Mutating an antibody Fv against a putative pterin-4-alpha-carbinolamine dehydratase

The target was a putative pterin-4-alpha-carbinolamine dehydratase from Micrococcaceae.

Target sequence: MDDAAHPDGIHAVDPQGQDALAAAVAGLPDWRLIGDRLVASYRFRGAPPAVAFIGTVGALAEELGHHPDLDWRYNTVHLASTTHDAGGRVTGKDLALARAVSEAAQAAGAKVVTGDRSGP

Starting Fv, numbered sequentially along each chain: VH: EVQLVESGGGLVQPGGSLRLSCAASGFTFGSYAMNWVRQAPGKGLEWVSYITKSGLVIYYADSVKGRFTISRDNAKNSLYLQMNSLRAEDTAVYYCARDTSLLGLYLGMPVIDYWGQGTLVTVSS VL: DIVMTQSPLSLPVTPGEPASISCRSSQSSQQQRYQLYVDWYLQKPGQSPQLLIYLVSNRFSGVPDRFSGSGSGTDFTLKISRVEAEDVGVYYCMQNSFLKTFGQGTRLEIK

Structure prediction before any mutation:
């Protein structure tokens, strides 16, 4: 038993199968599971706050040791996360990143873009 | 045994400054995010600030933004809170508290699991 | 900002009887879509807060099984099946989904 690998007294619950993953993703309303990837999009008042948010996402990714795909379009940031060494599926790393990014987005005043728009 | 020991509290005049320290032991300090949480006398708990394990991401409560600065020194197993432009409303016991965020745990769920004993800051003329 | 509202604020209980504490979230319009995670803390007289329940319903290590948590959506509950004298103190719920917000506390007292 390695206490350095797990915090004392916290029992991690690992998703098993598609139902458990769906339940975990339901707790992340900014994010959708599309294929084997978690995706979210955030809109800002303009490009400067979007760029600042990208910096924060990068810092969170470095802190966690897990990085998303990121697509910046003017005032909107699109994110996708999957675990490549797990065969391209969503793991606890993707869920941890998604929760941290959602928190950062809320702190930055981002608007969550829900669903695809028919156009810009 | 996880231990967090705050120090540096005391009496200070409004507009003054104070620096709090939190000494950590019994765990790998640099692997955990940390929080400051305060409690005014006879009142409830109020979150103050958060810092990631490497210090790359920092959040503050709106009530302290621009006046308080959280920092850490992982080589010294220490967390700090520099408090400037203090107000009577900042009078409280200040706790440091350990956070499991960004550990990559199953489900990715953060928890504040351990708290120090607190240090009292009194802002009074 | 998310507001967490506890009920009751004062809870006198006879030893051996059950107790129940409610916690309800209130969110700004920007945050109405988020599912919350709620943790529960006990602050015994003269002590710092201690984690009791994390992620709505999971007991922290060393917490007696007379403590249980439940809830979903905006409504969460902490239950103590049989109150003991050592359970005296102030109970706080906390949301941990968007920064951290505590409820105002419920003081449990022996009557």
């Amino acid at each position: 038993m390695d206490d350095a690998a797990h915090p004392d007294g916290i029992h991690a619950v690992d998703p098993q199968g598609q139902d458990a993953l769906a339940a975990a993703v339901a707790g992340l309303p900014d994010w959708r599971l599309i294929g084997d990837r978690l995706v979210a999009s955030y809109r800002f008042r303009g490009a400067p706050p979007a760029v600042a948010f990208i910096g924060t996402v990068g810092a969170l990714a470095e802190e966690l040791g897990h990085h998303p795909d990121l697509d910046w379009r003017y005032n909107t940031v699109h994110l996708a996360s999957t675990t490549h060494d797990a065969g391209g599926r969503v793991t606890g790393k993707d869920l941890a990143l998604a929760r941290a990014v959602s928190e950062a987005a809320q702190a930055a005043g981002a608007k969550v873009v829900t669903g695809d728009r028919s156009g810009p | 045994e996880v231990q967090l020991v705050e120090s540096g509290g005391g009496l200070v005049q409004p507009g003054g400054s104070l620096r709090l320290s939190c000494a950590a032991s019994g765990f790998t300090f640099g692997s955990y995010a940390m929080n400051w949480v305060r409690q005014a006398p006879g009142k409830g708990l109020e979150w103050v600030s958060y810092i990631t394990k490497s210090g790359l991401v920092i959040y503050y409560a709106d009530s302290v933004k621009g006046r308080f600065t959280i920092s850490r020194d992982n080589a010294k197993n220490s967390l700090y809170l520099q408090m400037n432009s203090l107000r009577a409303e900042d009078t409280a016991v200040y706790y440091c508290a350990r956070d499991t965020s960004l550990l990559g745990l199953y489900l990715g769920m953060p928890v504040i699991d351990y708290w120090g004993q607190g240090t009292l800051v009194t802002v009074s003329s | 900002d998310i507001v967490m509202t506890q009920s009751p604020l004062s809870l006198p209980v006879t030893p051996g009887e059950p107790a129940s504490i409610s916690c309800r979230s209130s969110q700004s319009s920007q945050q109405q879509r988020y599912q919350l995670y709620v943790d529960w803390y006990l602050q015994k007289p003269g002590q710092s807060p201690q984690l009791l329940i994390y992620l709505v319903s999971n007991r922290f290590s060393g917490v007696p099984d007379r403590f249980s948590g439940s809830g979903s959506g905006t409504d969460f509950t902490l239950k103590i099946s049989r109150v003991e004298a050592e359970d005296v103190g102030v109970y706080y719920c906390m949301q941990n989904s968007f920064l951290k917000t505590f409820g105002q506390g419920t003081r449990l007292e022996i009557k």

All structures and binding effects here were computed rather than measured, and may be mistaken.

The first variant combined H:L56A, H:Y106F and L:Y34R (H: and L: mark the antibody's heavy and light chains; unprefixed residues are the target's), and modelled binding moved upward. In CDR-L1, the arginine kept the tyrosine's contact with P29 and added a salt bridge to D30. The smaller H:A56 only grazed A59 and E63, losing a backbone hydrogen bond to E63, while H:F106 traded packing against A12 for light contact with A12, V13 and G92. The salt bridge may have helped, but no mutation was tested alone. This variant became the incumbent, the best design so far.

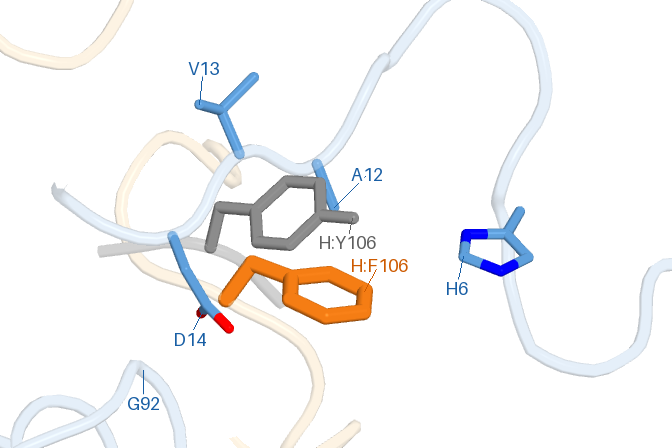
H:Y106F near target A12, V13 and G92, with the old side chain gray, the new one orange and target residues blue. In every panel, a dashed line is a polar contact in that particular model; some don't hold up in repeat predictions, and the text doesn't count them.

Together, H:Y32R, H:G104D and L:F60A weakened predicted binding. Both new heavy-chain residues hydrogen-bonded to H6, but H:Y32's bond to D3 and contact with P7 were gone. L:F60 had rested against G9 and I10, whereas alanine merely brushed G9. The Fv also moved. The new polar contacts apparently did not repay the lost aromatic packing, and the incumbent stood.

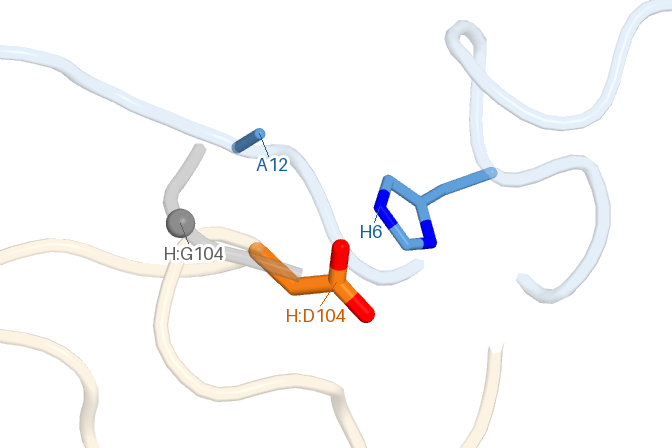
H:G104D with target H6 and A12, the old binder overlaid on the new pose.

Given H:Y32H alone, the variant was expected to fall short of the incumbent. Histidine held no lasting contact with the target, and the repositioned Fv lost H:K53's backbone hydrogen bond to E63. Tyrosine's longer reach and hydroxyl probably suited this CDR-H1 site, letting it engage both D3 and P7.

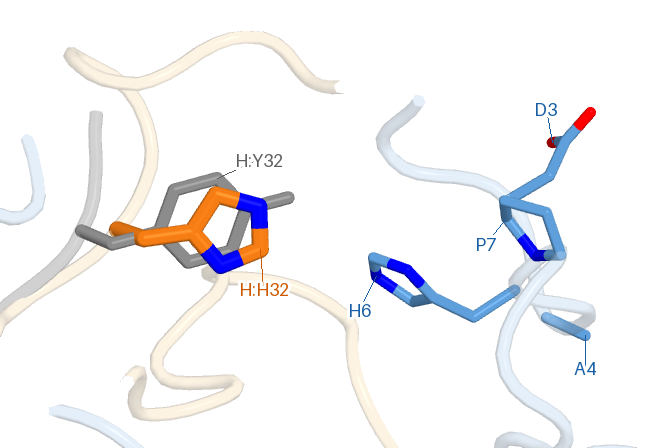
H:Y32H with target D3, A4, H6 and P7.

H:A56Y left the Fv a weaker binder in the model. The ring lay against A59, E62 and E63, and the backbone hydrogen bond to E63 returned. However, the Fv shifted, separating H:V57 from T56 and H:Y59 from E103 and A104. The bulk may have altered how CDR-H2 sat, so alanine stayed despite touching less.

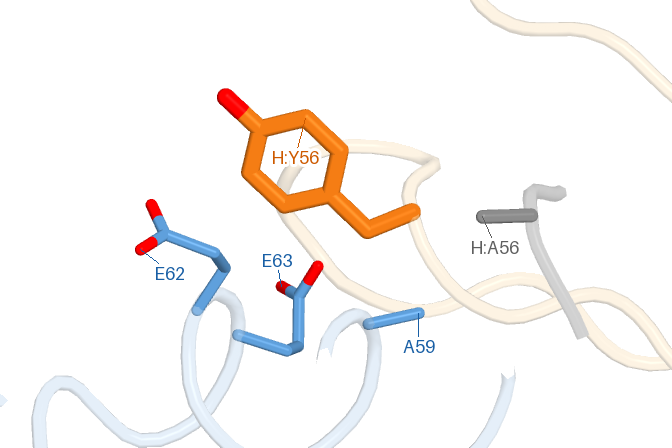
H:A56Y with target A59, E62 and E63.

With H:L105E, L:N96T and L:F98P, computed binding moved neither clearly up nor down. The glutamate gave up leucine's packing against A12 and only skimmed G92, K93 and A96. The threonine kept a backbone hydrogen bond to R99 and added another bond to it, while proline retained Q106 and exchanged P29 for E103. Gains and losses may have cancelled, and none of these mutations was kept.

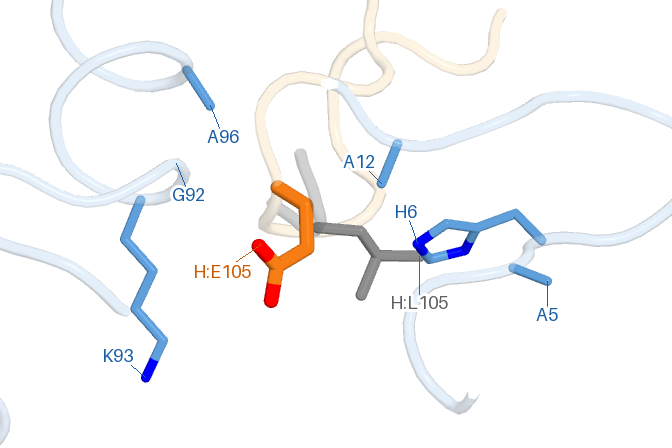
H:L105E with target A12, G92, K93 and A96.

The predicted effect of H:P110G was to weaken binding greatly. The CDR-H3 proline had pressed against I10; glycine made no stable contact, and neighboring H:M109 also left I10 as the Fv moved. Proline restricts the backbone while glycine frees it, so the mutation probably loosened the loop as well as removing a hydrophobic contact.

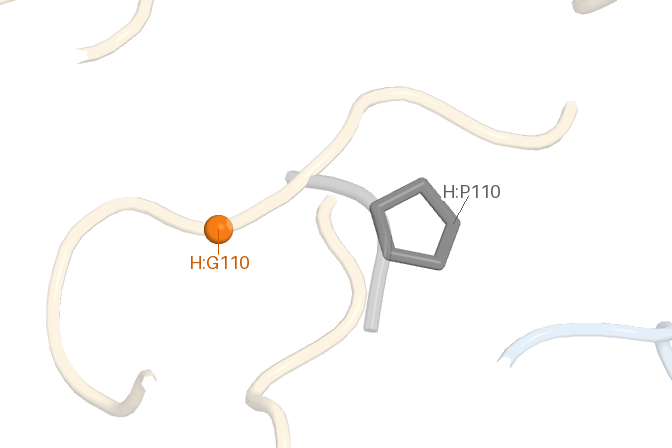
H:P110G, with the old binder overlaid on the new pose and no target residue near enough to draw.

With H:T52Y, the variant was expected to bind far less well than the incumbent. The CDR-H2 threonine had both nestled against E63 and hydrogen-bonded to it. The tyrosine variant could not be placed reliably on the target, so its contacts were unknown, though a large ring might not fit here.

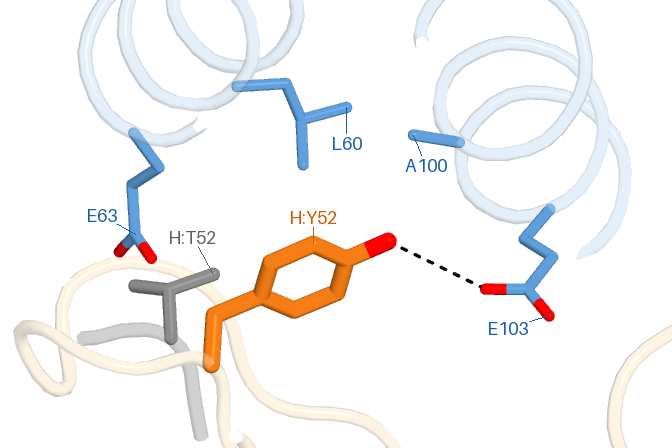
H:T52Y with target L60, E63, A100 and E103.

H:T52I made the Fv a weaker predicted binder. Isoleucine, branched like threonine but lacking a hydroxyl, still touched E63 but could not hydrogen-bond to it. This comparison suggested that the hydroxyl mattered, and threonine was retained.

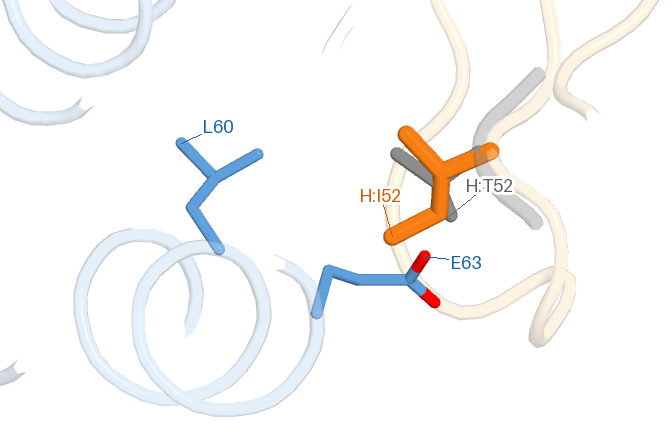
H:T52I with target L60 and E63.

Per the model, binding after L:F98N moved downward. The CDR-L3 phenylalanine had spanned P29 and Q106, whereas asparagine reached only Q106, and L:Q35 lost contact with A26. A small amide probably replaced the nonpolar surface poorly. Proline had also lost P29, but was nonpolar, gained E103 and came with other mutations.

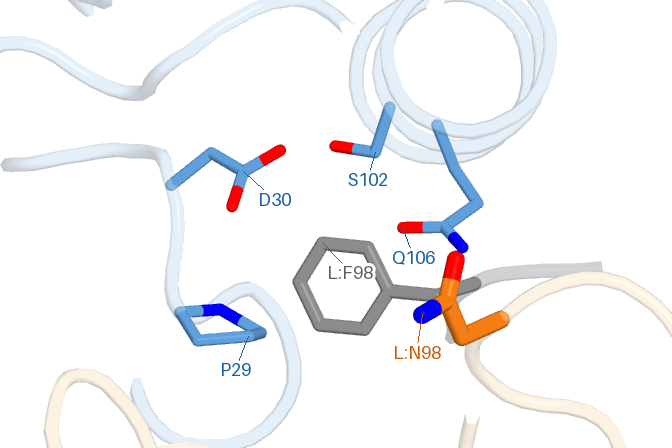
L:F98N with target P29, D30, S102 and Q106.

Combining H:T52R, L:N96Y and L:L99D sharply weakened computed binding. The arginine formed a salt bridge with E63, yet the Fv moved and both H:K53 and H:S54 lost their backbone hydrogen bonds to that glutamate. L:Y96 bonded to E103 instead of R99, and L:D99 lost leucine's contacts with E103 and A107. No single mutation could be blamed, but the salt bridge did not rescue the combination.

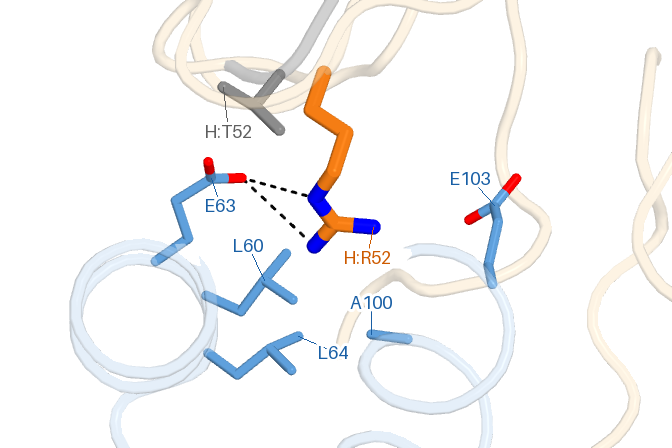
H:T52R with target L60, E63, L64, A100 and E103.

Given H:T28Q, the variant was expected roughly to equal the incumbent, which remained in place. The CDR-H1 threonine had only brushed D2, and glutamine found no consistent partner, suggesting a peripheral position. H:M109 lost I10 here too, so that contact seemed dispensable.

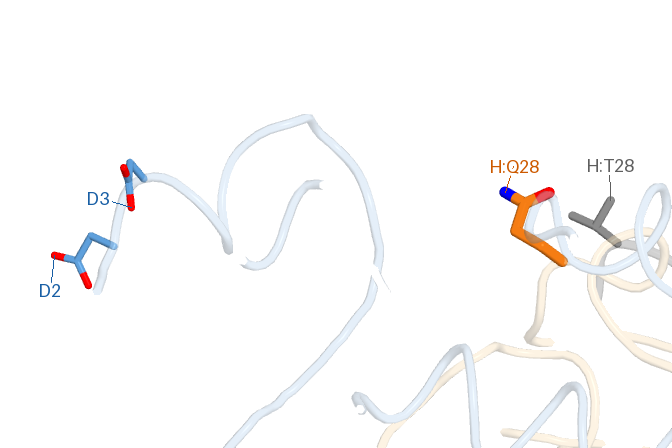
H:T28Q with target D2 and D3.

L:L99I left the Fv a stronger binder in the model, and this variant became the incumbent. Isoleucine touched E103 and A107 more lightly than leucine had, but the Fv resettled, bringing H:Y32 against A5, H:L102 against E63 and H:M109 against R99. The gain may have come from this reseating, since the local contacts did not explain it. H:V57 and H:Y59 lost the same contacts as with H:A56Y, so those losses alone were a poor guide to the outcome.

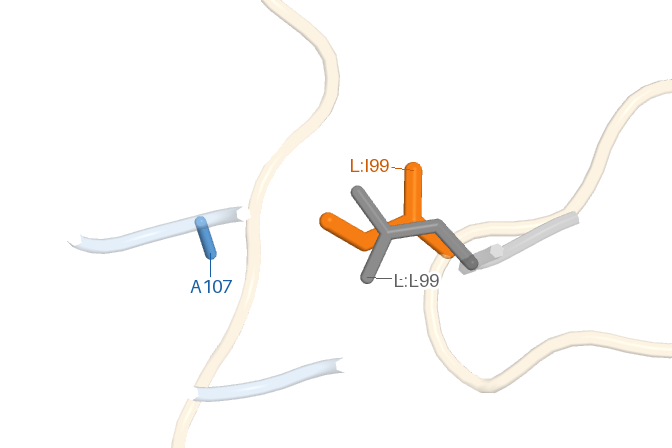
L:L99I with target A107, the old binder overlaid on the new pose.

After L:I99E, modelled binding moved steeply downward. Glutamate kept only a faint contact with A107, and as the Fv shifted, H:Y32 left A5 while H:T100 and H:L103 left P7. Repulsion from nearby E103 was a plausible cause, consistent with the earlier variant carrying aspartate here. Isoleucine stayed.

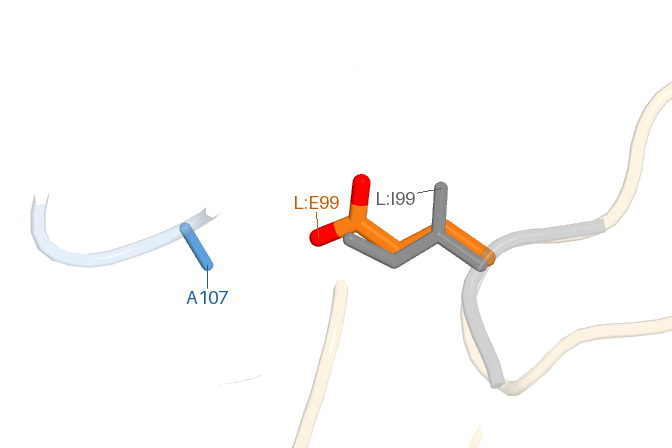
L:I99E with target A107.

H:G104P left predicted binding about as it was and was not adopted. Glycine had grazed L64 and proline grazed V13, while L:R33 lost a hydrogen bond to the A110 backbone. This CDR-H3 position apparently tolerated a rigid residue without benefiting from it.

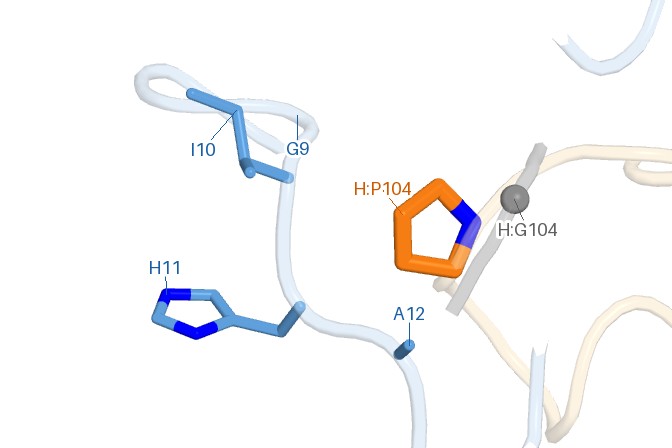
H:G104P with target G9, I10, H11 and A12, the old binder overlaid on the new pose.

The best design overall carried H:L56A, H:Y106F, L:Y34R and L:L99I. It was predicted to bind far better than the starting Fv, with a confidently modelled interface.

Final sequence: VH: EVQLVESGGGLVQPGGSLRLSCAASGFTFGSYAMNWVRQAPGKGLEWVSYITKSGAVIYYADSVKGRFTISRDNAKNSLYLQMNSLRAEDTAVYYCARDTSLLGLFLGMPVIDYWGQGTLVTVSS VL: DIVMTQSPLSLPVTPGEPASISCRSSQSSQQQRRQLYVDWYLQKPGQSPQLLIYLVSNRFSGVPDRFSGSGSGTDFTLKISRVEAEDVGVYYCMQNSFIKTFGQGTRLEIK

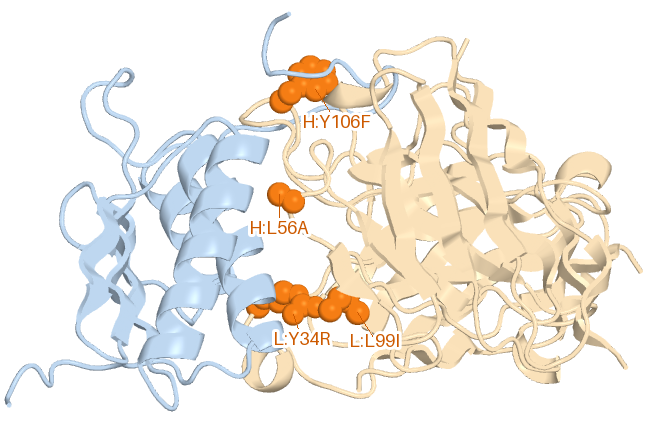
The final complex, with the target pale blue, the Fv pale orange and side chains that differ from the start as orange spheres.

Overall, the predictions favored a small hydroxyl-bearing residue at H:52, joining H:K53 and H:S54 in hydrogen bonding to E63, with a compact residue at H:56. The target's N-terminal loop, from A5 to A12, suited aromatic and nonpolar partners, including H:Y32, H:F106, H:L107 and L:F60, with proline retained at H:110. On the light chain, the favored design paired acidic residues with arginines: L:R33 met D30, and L:R34, having moved from D30, met E103 despite lying near the positive R99. Beside the helix bearing E103, the model preferred phenylalanine at L:98 and isoleucine at L:99. It disfavored bulk or loss of the hydroxyl at H:52, tyrosine at H:56, histidine at H:32, glycine at H:110, asparagine at L:98 and negative charge at L:99.